# Two Helices on a Basic Helical Surface: A Minibinder Against a Neisseriaceae Phage-Associated Protein

## The sequences and the site

The target was a phage-associated protein from Neisseriaceae; the sequence shown may be only one domain of it.

Target sequence: MHTFDLTWGLPHNGRTCRRAVLRPLTIGGELAAIAEIDELPPLADDAAASAQTERGVRETLIYWSHQISIEGVPPDVLTADYLMDNLVSEDYKQILGEMAILVKKSTAASDGHAPDETAAQAETGA

The binder was a minibinder of 64 residues, and each variant changed one or more of its side chains.

Starting binder sequence: MSELYREFLRLVAEYRAKKRNGEDTSEIEDEIYDLVIRIAKDDDVTDEERFEVAHILNKIIFYN

Computed backbone of the complex, before any changes:
Amino acid sequence: MHTFDLTWGLPHNGRTCRRAVLRPLTIGGELAAIAEIDELPPLADDAAASAQTERGVRETLIYWSHQISIEGVPPDVLTADYLMDNLVSEDYKQILGEMAILVKKSTAASDGHAPDETAAQAETGA
Amino acid sequence: MSELYREFLRLVAEYRAKKRNGEDTSEIEDEIYDLVIRIAKDDDVTDEERFEVAHILNKIIFYN
Repeated sequence: MHTFDLTWGLPHNGRTCRRAVLRPLTIGGELAAIAEIDELPPLADDAAASAQTERGVRETLIYWSHQISIEGVPPDVLTADYLMDNLVSEDYKQILGEMAILVKKSTAASDGHAPDETAAQAETGA
Repeated sequence: MSELYREFLRLVAEYRAKKRNGEDTSEIEDEIYDLVIRIAKDDDVTDEERFEVAHILNKIIFYN
């Protein structure tokens, strides 16, 4: 879990909501994201570059919508469309960086707590 | 294309090669994440390049 404040924030009920919590994608979140992506209109193989870029961003925001909570924004409001319409570039860049930080923290913690698996493999290999 | 984005693509290619070979990817993943943190802040990386970085992370590295 990783907490930070968006620079610009997101609008809800006349307020600007900035406190973000970022979590690893759950299996349920991943399946929901895949289903949402599958519902998107197909993109032609010869689609314009701008349409390809927009599709990529929309897919990213679908994944992020299952990983980000914003204090003051109900989860059912916090959709890919809401993010597409309200998330400014500066905050997008912030989330990208915070996502990488989250994954590094999770990986470092896991590596620090997995010595028994390494020891068991060494015994088995001997 | 920016230097950092070019480097990101090289590291992703190395990651994919290691995955195909069943090799440990933890070190290359850490290098990729360090680079993404830099990419998020870098003035020479374009918004379109950052969009591609996020897309590649989700499709190829995180949920692969």

Everything here, structures and outcomes alike, was computed; none of these binders was made or tested in a laboratory.

The site was mostly helical, with Leu25 contributed by a loop. It combined a nonpolar strip (Leu96, Ala100, Ile101, Val103), an aromatic area (Tyr63, Trp64, Tyr92) and two lysines, Lys93 and Lys104. The binder met it with helices 2 and 3 and its C-terminal loop. On helix 2, Asp30 and Asp34 formed salt bridges with the target's Lys104, while Val36 and Ile37 covered Leu96, Ala100 and Ile101. On helix 3, Phe51 lay against the target's Thr53, Val57 and Tyr92.

Below, "the parent sequence" means the best design so far, to which each new edit was applied.

## Helix 3 beside Ser89 and Lys93

The first variant carried p.Asp47Thr, on helix 3. With this edit, the binder may well bind the target just as before, by prediction, and the parent sequence was kept. Asp47 had hydrogen-bonded to the target's Ser89, whereas Thr47 only grazed it. The lost hydrogen bond was probably worth little in this setting.

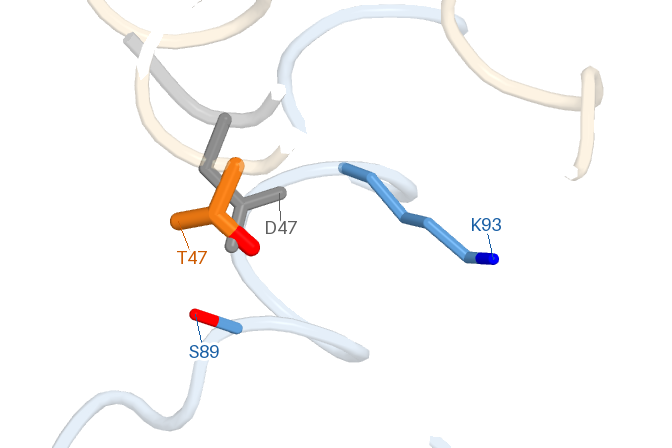
p.Asp47Thr near the target's Ser89 and Lys93, with the old side chain in gray, the new one in orange and the target's residues in blue. Only one of the repeated predictions is pictured each time, with dashes for its possible hydrogen bonds; the discussion ignores those that don't recur across predictions.

The next edit, p.Arg50Asn, lay one turn further along helix 3. In the binder, when compared with the parent sequence, it was predicted to produce tighter binding, and it was carried forward. Arg50 had packed on the target's Lys93 and Leu96 while holding its positive charge close to that of Lys93. Asn50 kept both contacts without the charge, so relief of repulsion is a likely reason. Nearby, Asp47 now also packed on Ser89, and Ala54 on Trp64 and Leu96.

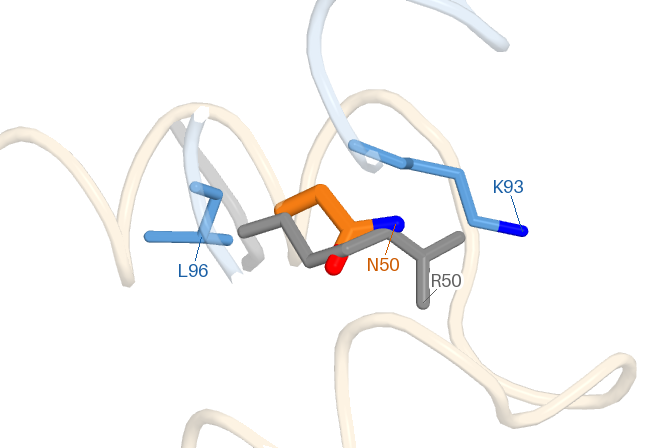
p.Arg50Asn beside the target's Lys93 and Leu96.

## Helix 3 against Trp64, Tyr92 and Leu96

The variant p.Ala54Pro changed a small residue in the middle of helix 3. When this edit was applied, predicted contact with the target should weaken greatly, and the parent sequence stayed in place. Ala54 had touched the target's Trp64, Tyr92 and Leu96; Pro54 kept these and added Thr60. The side chain's own contacts therefore do not explain the loss. Proline fits poorly inside a helix, which may be why the binder shifted. Asp47 lost its packing on Ser89 and Ile61 its packing on Val103, although Tyr33 gained Ala100.

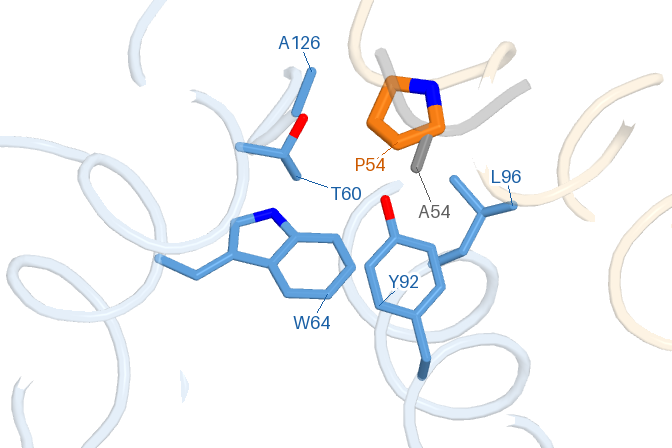
p.Ala54Pro among the target's Thr60, Trp64, Tyr92 and Leu96.

Another variant combined p.Phe51Tyr, p.Ala54His and p.Phe62Ile, all on helix 3. For the binder carrying them, the association with the target was predicted to be strongly disfavored relative to the parent sequence, which was retained. Before the edits, Phe51 had covered the target's Thr53, Val57 and Tyr92, and Phe62 had covered Leu25 and Tyr63. Afterwards the model settled on no reliable placement, so the new contacts cannot be read. Histidine is larger and more polar than alanine and may have crowded the site, but the edits were not separated.

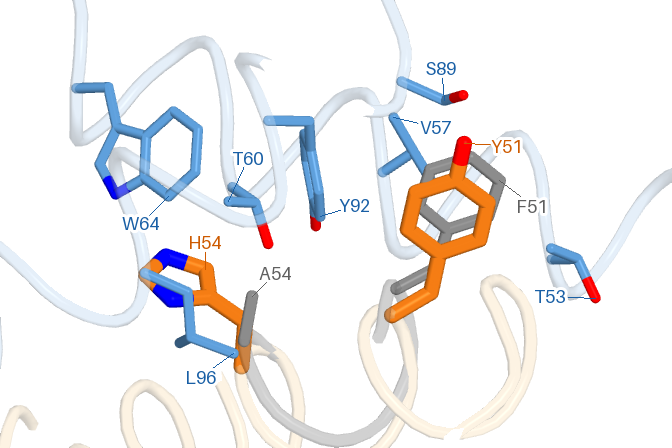
p.Phe51Tyr and p.Ala54His near the target's Val57, Trp64, Tyr92 and Leu96.

Proline returned in a variant with p.Val36Leu, p.Ile37Phe and p.Ala54Pro. With these edits, the binder may well bind the target far less avidly, according to the prediction, and the parent sequence was unchanged. Leu36 still met the target's Leu96 and Ala100, and Phe37 added Lys104 to Ala100 and Ile101. Yet the binder shifted again. Asp30 lost its salt bridge with Lys104, Asp34 its packing there, and Asp47 its hydrogen bond to Ser89. New contacts by Glu48 to Thr53, Phe51 to Tyr92 and Phe62 to Val103 did not make up for this. Pro54 alone had been similarly damaging, so it is the likeliest culprit; the helix 2 edits remain unjudged.

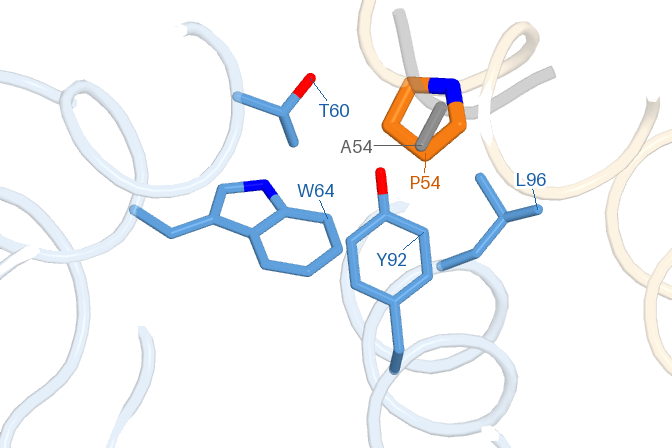
p.Ala54Pro, in the variant that also changed helix 2, near the target's Thr60, Trp64, Tyr92 and Leu96.

The next variant joined p.Glu14Arg on helix 1, p.Glu27Ala on helix 2 and p.Asn58Gln on helix 3. These edits in the binder, when compared with the parent sequence, were predicted to produce looser binding, and they were dropped. Residues 14 and 27 had no steady contact with the target before or after. Asn58 had hovered near the target's Thr60, Tyr63 and Trp64, while Gln58 packed on Tyr63. Meanwhile, Ala54 lost Trp64 and Leu96, and Asp47 lost its packing on Ser89. The longer glutamine may have disturbed this close fit, though its effect was not isolated.

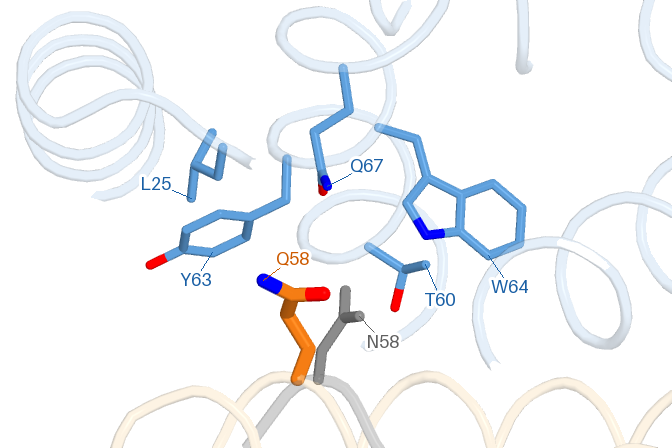
p.Asn58Gln near the target's Thr60, Tyr63 and Trp64.

## Helix 2 and the target's Lys104

The variant p.Asp30Glu kept the acid on helix 2 but lengthened it. When this edit was applied, contact with the target should persist unchanged overall, by prediction, and the parent sequence was kept. Asp30 had made a salt bridge with the target's Lys104; Glu30 packed on the same lysine instead. Keeping a negative charge nearby probably preserved much of the attraction. The binder's Tyr63 also lost its hydrogen bond to the target's Tyr63, with no visible penalty.

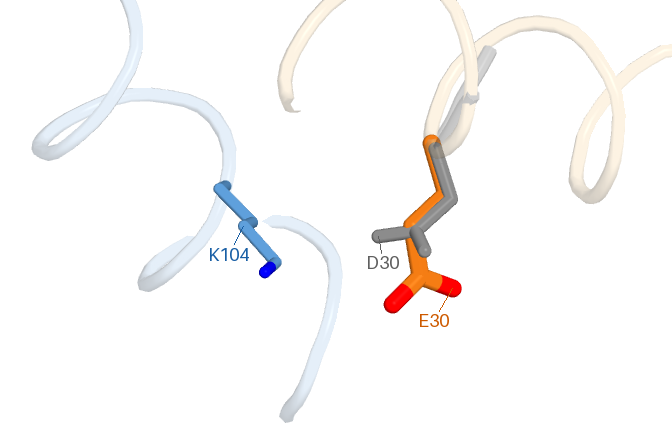
p.Asp30Glu facing the target's Lys104.

Asp30 was changed again, in a variant with p.Asp30Ile, p.Asp47Glu and p.Val53Tyr. For the binder carrying these edits, the association with the target was predicted to be strongly disfavored relative to the parent sequence, which remained the best. Ile30 lost the salt bridge and merely skimmed the target's Lys104. Glu47 kept its hydrogen bond to Ser89, and Tyr53 still packed on Leu96. The binder shifted, however: Asp34 left Lys104, Asn50 left Leu96 and Ala54 left Trp64, while Ile39 and Asn58 gained hydrogen bonds to Lys93 and Thr60. The loss of charge at residue 30 and the bulk of Tyr53 are both plausible causes.

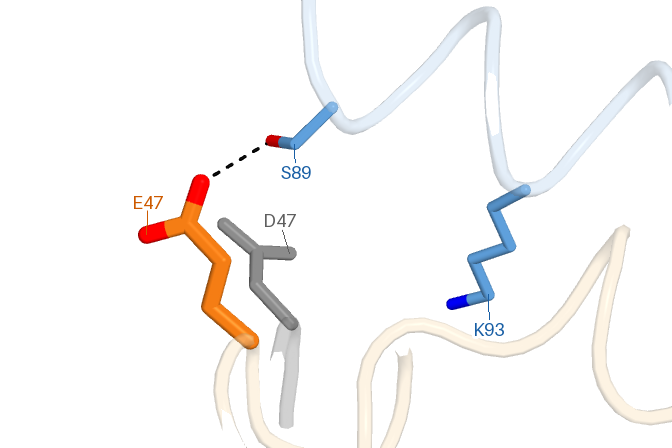
p.Asp47Glu near the target's Ser89 and Lys93.

The neighboring acid was altered in a variant with p.Asp34Asn, p.Glu48Asp and p.Asn50Tyr. With these edits, the binder may well bind the target less avidly, in the model's estimate, and the parent sequence was left as it was. Asn34 still packed on the target's Lys104 but offered a hydrogen bond where Asp34 had formed a salt bridge. Asp48 lost a loose approach to Thr53, and Tyr50 kept Lys93 but gave up Leu96. The missing charge opposite Lys104 may have contributed, although the variant does not single it out.

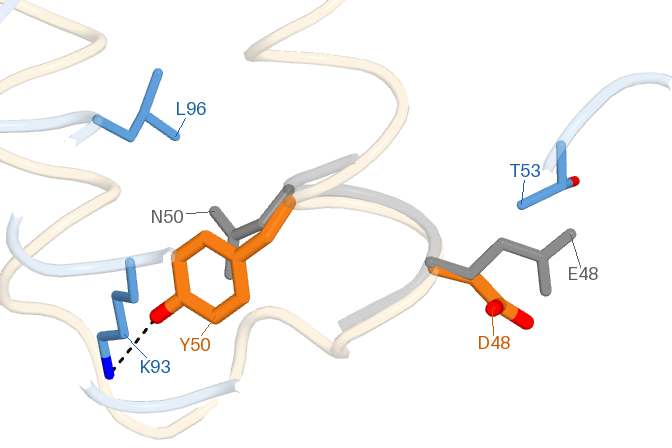
p.Glu48Asp and p.Asn50Tyr near the target's Thr53, Lys93 and Leu96.

A further variant combined p.Asp34Ala, p.Ile37Met and p.Asp47Thr. These edits in the binder, when compared with the parent sequence, were predicted to produce much looser binding, and none was retained. Ala34 hardly reached the target's Lys104, and Thr47 lost its hydrogen bond to Ser89. Met37 still packed on Ala100 and Ile101. Contacts from Ala54 to Leu96, Ile61 to Val103 and Phe62 to Leu25 also disappeared. Alone, Thr47 had made no difference in the starting design, so the lost charge at residue 34 is a stronger suspect, but not a proven one.

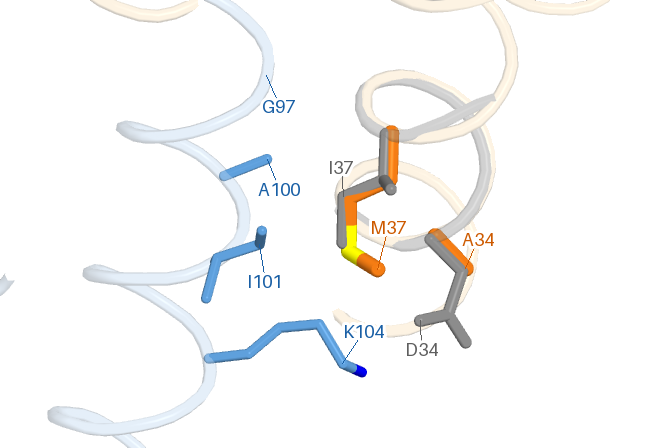
p.Asp34Ala and p.Ile37Met near the target's Ala100, Ile101 and Lys104.

## The aromatic face and the C-terminal end

The variant p.Phe62Asn replaced an aromatic residue near the end of helix 3. When this edit was applied, contact with the target should persist at equal strength, by prediction, and the parent sequence was kept. Phe62 had packed on the target's Leu25 and Tyr63; Asn62 kept only Tyr63. The hydrogen bond between the two proteins' Tyr63 residues was lost as well. The contacts do not explain why these losses cost nothing.

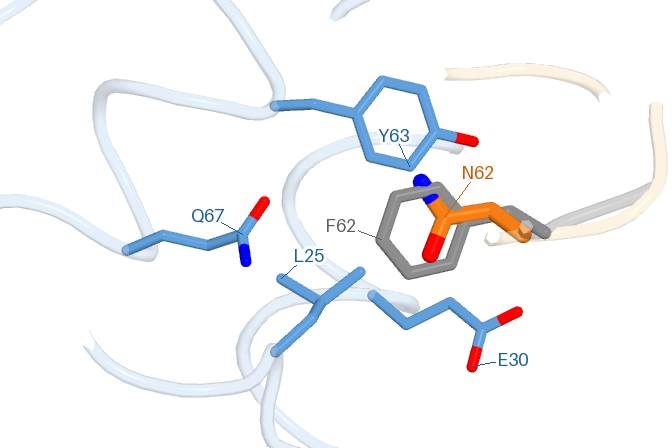
p.Phe62Asn near the target's Leu25 and Tyr63.

The following variant carried p.Ala40Gln on helix 2, p.Phe51Leu on helix 3 and p.Tyr63Phe in the C-terminal loop. For this binder, the association with the target was predicted to be strongly disfavored relative to the parent sequence, which was kept. Ala40 had packed on the target's Lys93, Phe51 on Thr53, Val57 and Tyr92, and the binder's Tyr63 had bonded to the target's Tyr63. No dependable placement emerged afterwards. Leucine's lack of an aromatic ring may have mattered beside Tyr92, but the edits cannot be told apart.

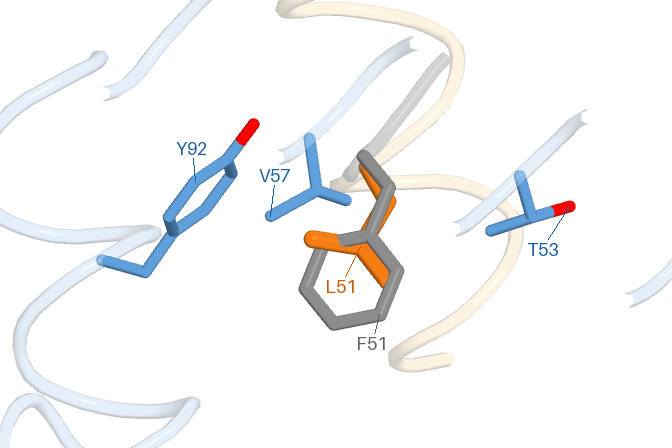
p.Phe51Leu near the target's Thr53, Val57 and Tyr92.

## Helix 2 along Gly97, Ala100 and Lys93

The next variant brought together p.Asp30Gln, p.Ile37Asp and p.Asp42Trp. With these edits, the binder may well bind the target less avidly, as predicted, and the parent sequence stood. Gln30 exchanged the salt bridge with the target's Lys104 for a hydrogen bond to Thr107. Asp37 only brushed Ala100 and Ile101, where Ile37 had packed firmly. Trp42 gained a hydrogen bond to Lys93 through its backbone. A charged side chain suits that nonpolar patch poorly, which may explain part of the loss.

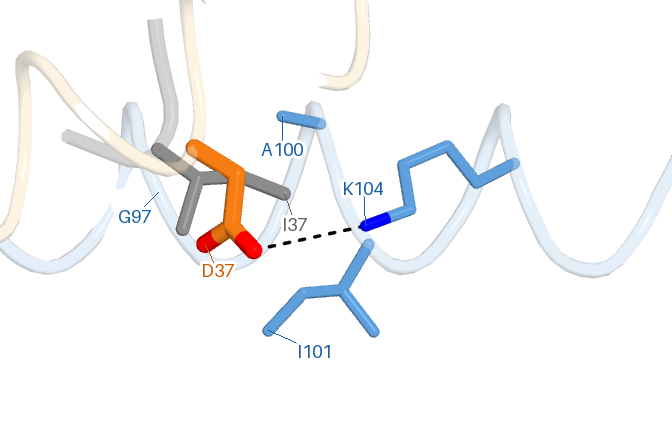
p.Ile37Asp near the target's Gly97, Ala100, Ile101 and Lys104.

The variant p.Ala40Ser made a small change on helix 2. This edit in the binder, when compared with the parent sequence, was predicted to produce equivalent binding, and it was not adopted. Ser40 packed on the target's Lys93 as Ala40 had. The two side chains are close in size, which probably accounts for the match.

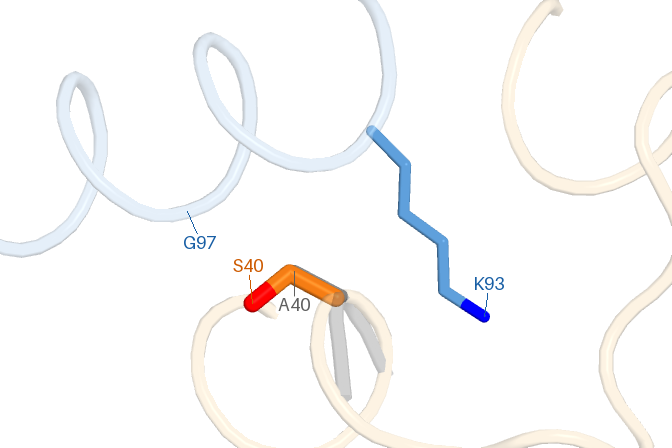
p.Ala40Ser near the target's Lys93 and Gly97.

## Both helices across Lys93 and Val103

The next variant spanned both helices, with p.Tyr33Leu, p.Glu48Gln and p.Asn50Ala. When these edits were applied, predicted contact with the target should strengthen, and the variant became the new parent sequence. Leu33 kept the target's Val103 and Lys104 and added Ala100. Gln48 hydrogen-bonded to Thr53, which Glu48 had only approached, while Ala50 kept Lys93 but not Leu96. Val45 gained a backbone hydrogen bond to Lys93. Phe62 moved from Leu25 and Tyr63 to Val103, and the binder's Tyr63 took up Leu25. Leucine's nonpolar side chain suits Ala100 and Val103, but the gain belongs to the set of edits.

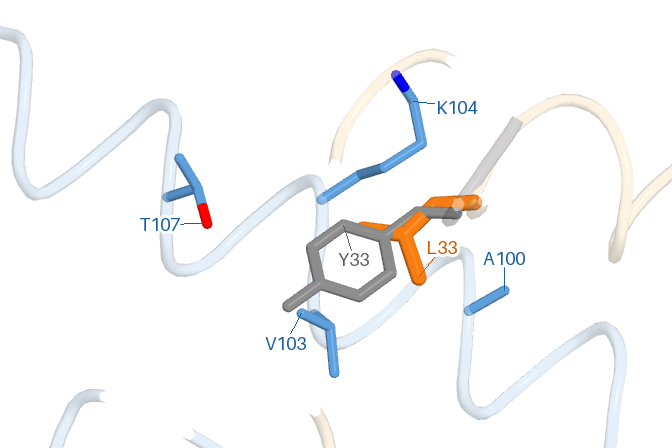
p.Tyr33Leu near the target's Ala100, Val103 and Lys104.

A variant of this new parent sequence carried p.Leu33Tyr, p.Ala50Val and p.Leu57Phe. For this binder, the association with the target was predicted to be on par with the parent sequence, which was kept. Tyr33 gave up the target's Ala100, but Phe57 packed on Met99, Ala100 and Val103, and Val50 reached Tyr92 as well as Lys93. The binder shifted, losing Val45's hydrogen bond to Lys93 and Asp47's packing on Ser89. Phe57's added nonpolar contact may have offset such losses.

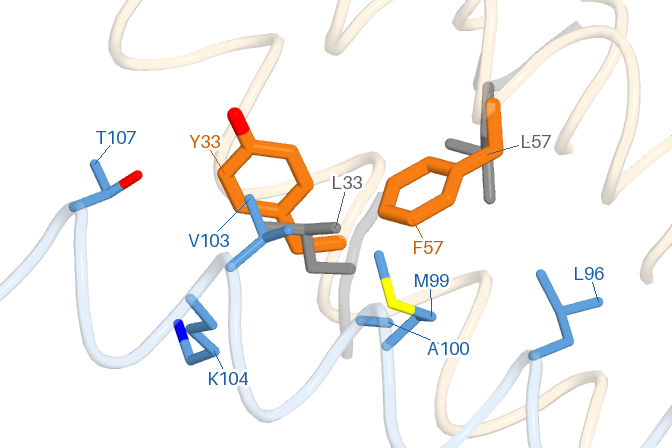
p.Leu33Tyr and p.Leu57Phe near the target's Met99, Ala100, Val103 and Lys104.

The last variant combined p.Leu33Tyr, p.Ala40Ser and p.Ile61Leu. With these edits, the binder may well bind the target just as before, the prediction suggested, and the parent sequence was again kept. Tyr33 packed on the target's Ala100, Val103 and Lys104, just as Leu33 had. Ser40 stayed at the edge of Lys93 and Gly97, and Leu61 lost only a marginal approach to Val103. With the main contacts preserved, an even result is unsurprising.

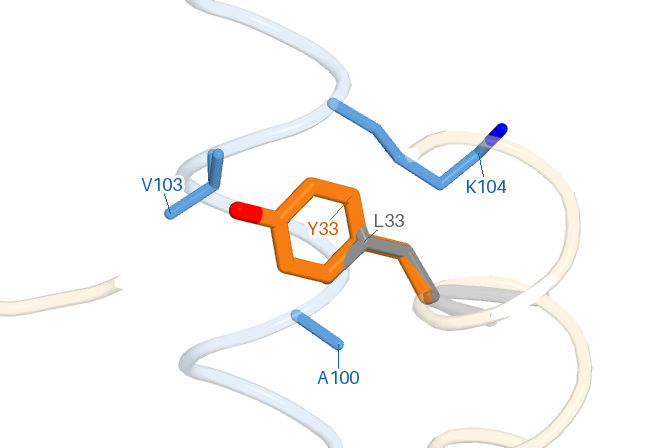
p.Leu33Tyr near the target's Ala100, Val103 and Lys104.

## The resulting design

The best design was the variant that introduced Leu33, Gln48 and Ala50. Relative to the starting sequence it carried p.Tyr33Leu, p.Glu48Gln and p.Arg50Ala, and it was predicted to bind far better.

Final binder sequence: MSELYREFLRLVAEYRAKKRNGEDTSEIEDEILDLVIRIAKDDDVTDQEAFEVAHILNKIIFYN

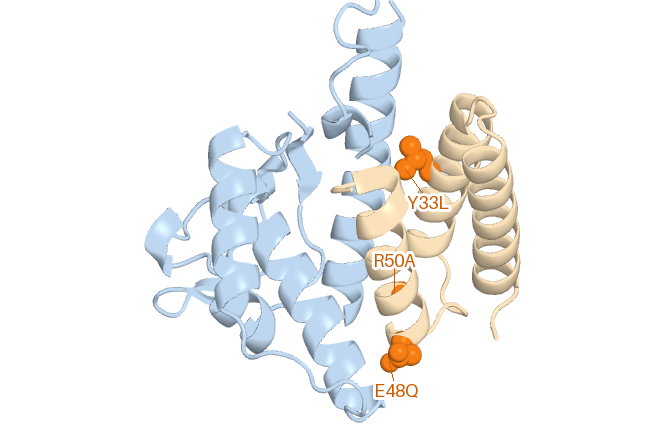
The whole final complex, with the target in pale blue, the binder in pale orange and the side chains that differ from the start, p.Tyr33Leu, p.Glu48Gln and p.Arg50Ala, as orange spheres.

## What this target wants from a binder

The predictions favored negative charge opposite the target's Lys104. Asp30 could become glutamate without loss, whereas the variants that removed the acid at 30 or 34 all fared worse, always alongside other edits. Between these acids, residue 33 could be leucine or tyrosine.

Against Ala100 and Ile101, the predictions favored keeping Ile37. Aspartate, methionine and phenylalanine there all appeared in poorer variants, though never alone. Beside Lys93, residue 50 did best without a positive charge: asparagine improved on arginine by itself, and alanine and valine appeared in strong variants. Tyrosine there came with a weaker result, in mixed company. Residue 40 tolerated serine.

On helix 3, Ala54 deserves the most caution. Proline alone was severely damaging, and histidine appeared in a failed combination. Phe51 is best kept aromatic and without a hydroxyl, since tyrosine and leucine both featured in large losses, again with other edits. Gln48 is a reasonable partner for Thr53.

Some contacts looked expendable. Asp47's hydrogen bond to Ser89 could be lost from the starting design, and Phe62 could become asparagine, without a predicted penalty. What to avoid, then, is proline at 54, positive charge beside Lys93, loss of the acids facing Lys104, and charge against the nonpolar strip.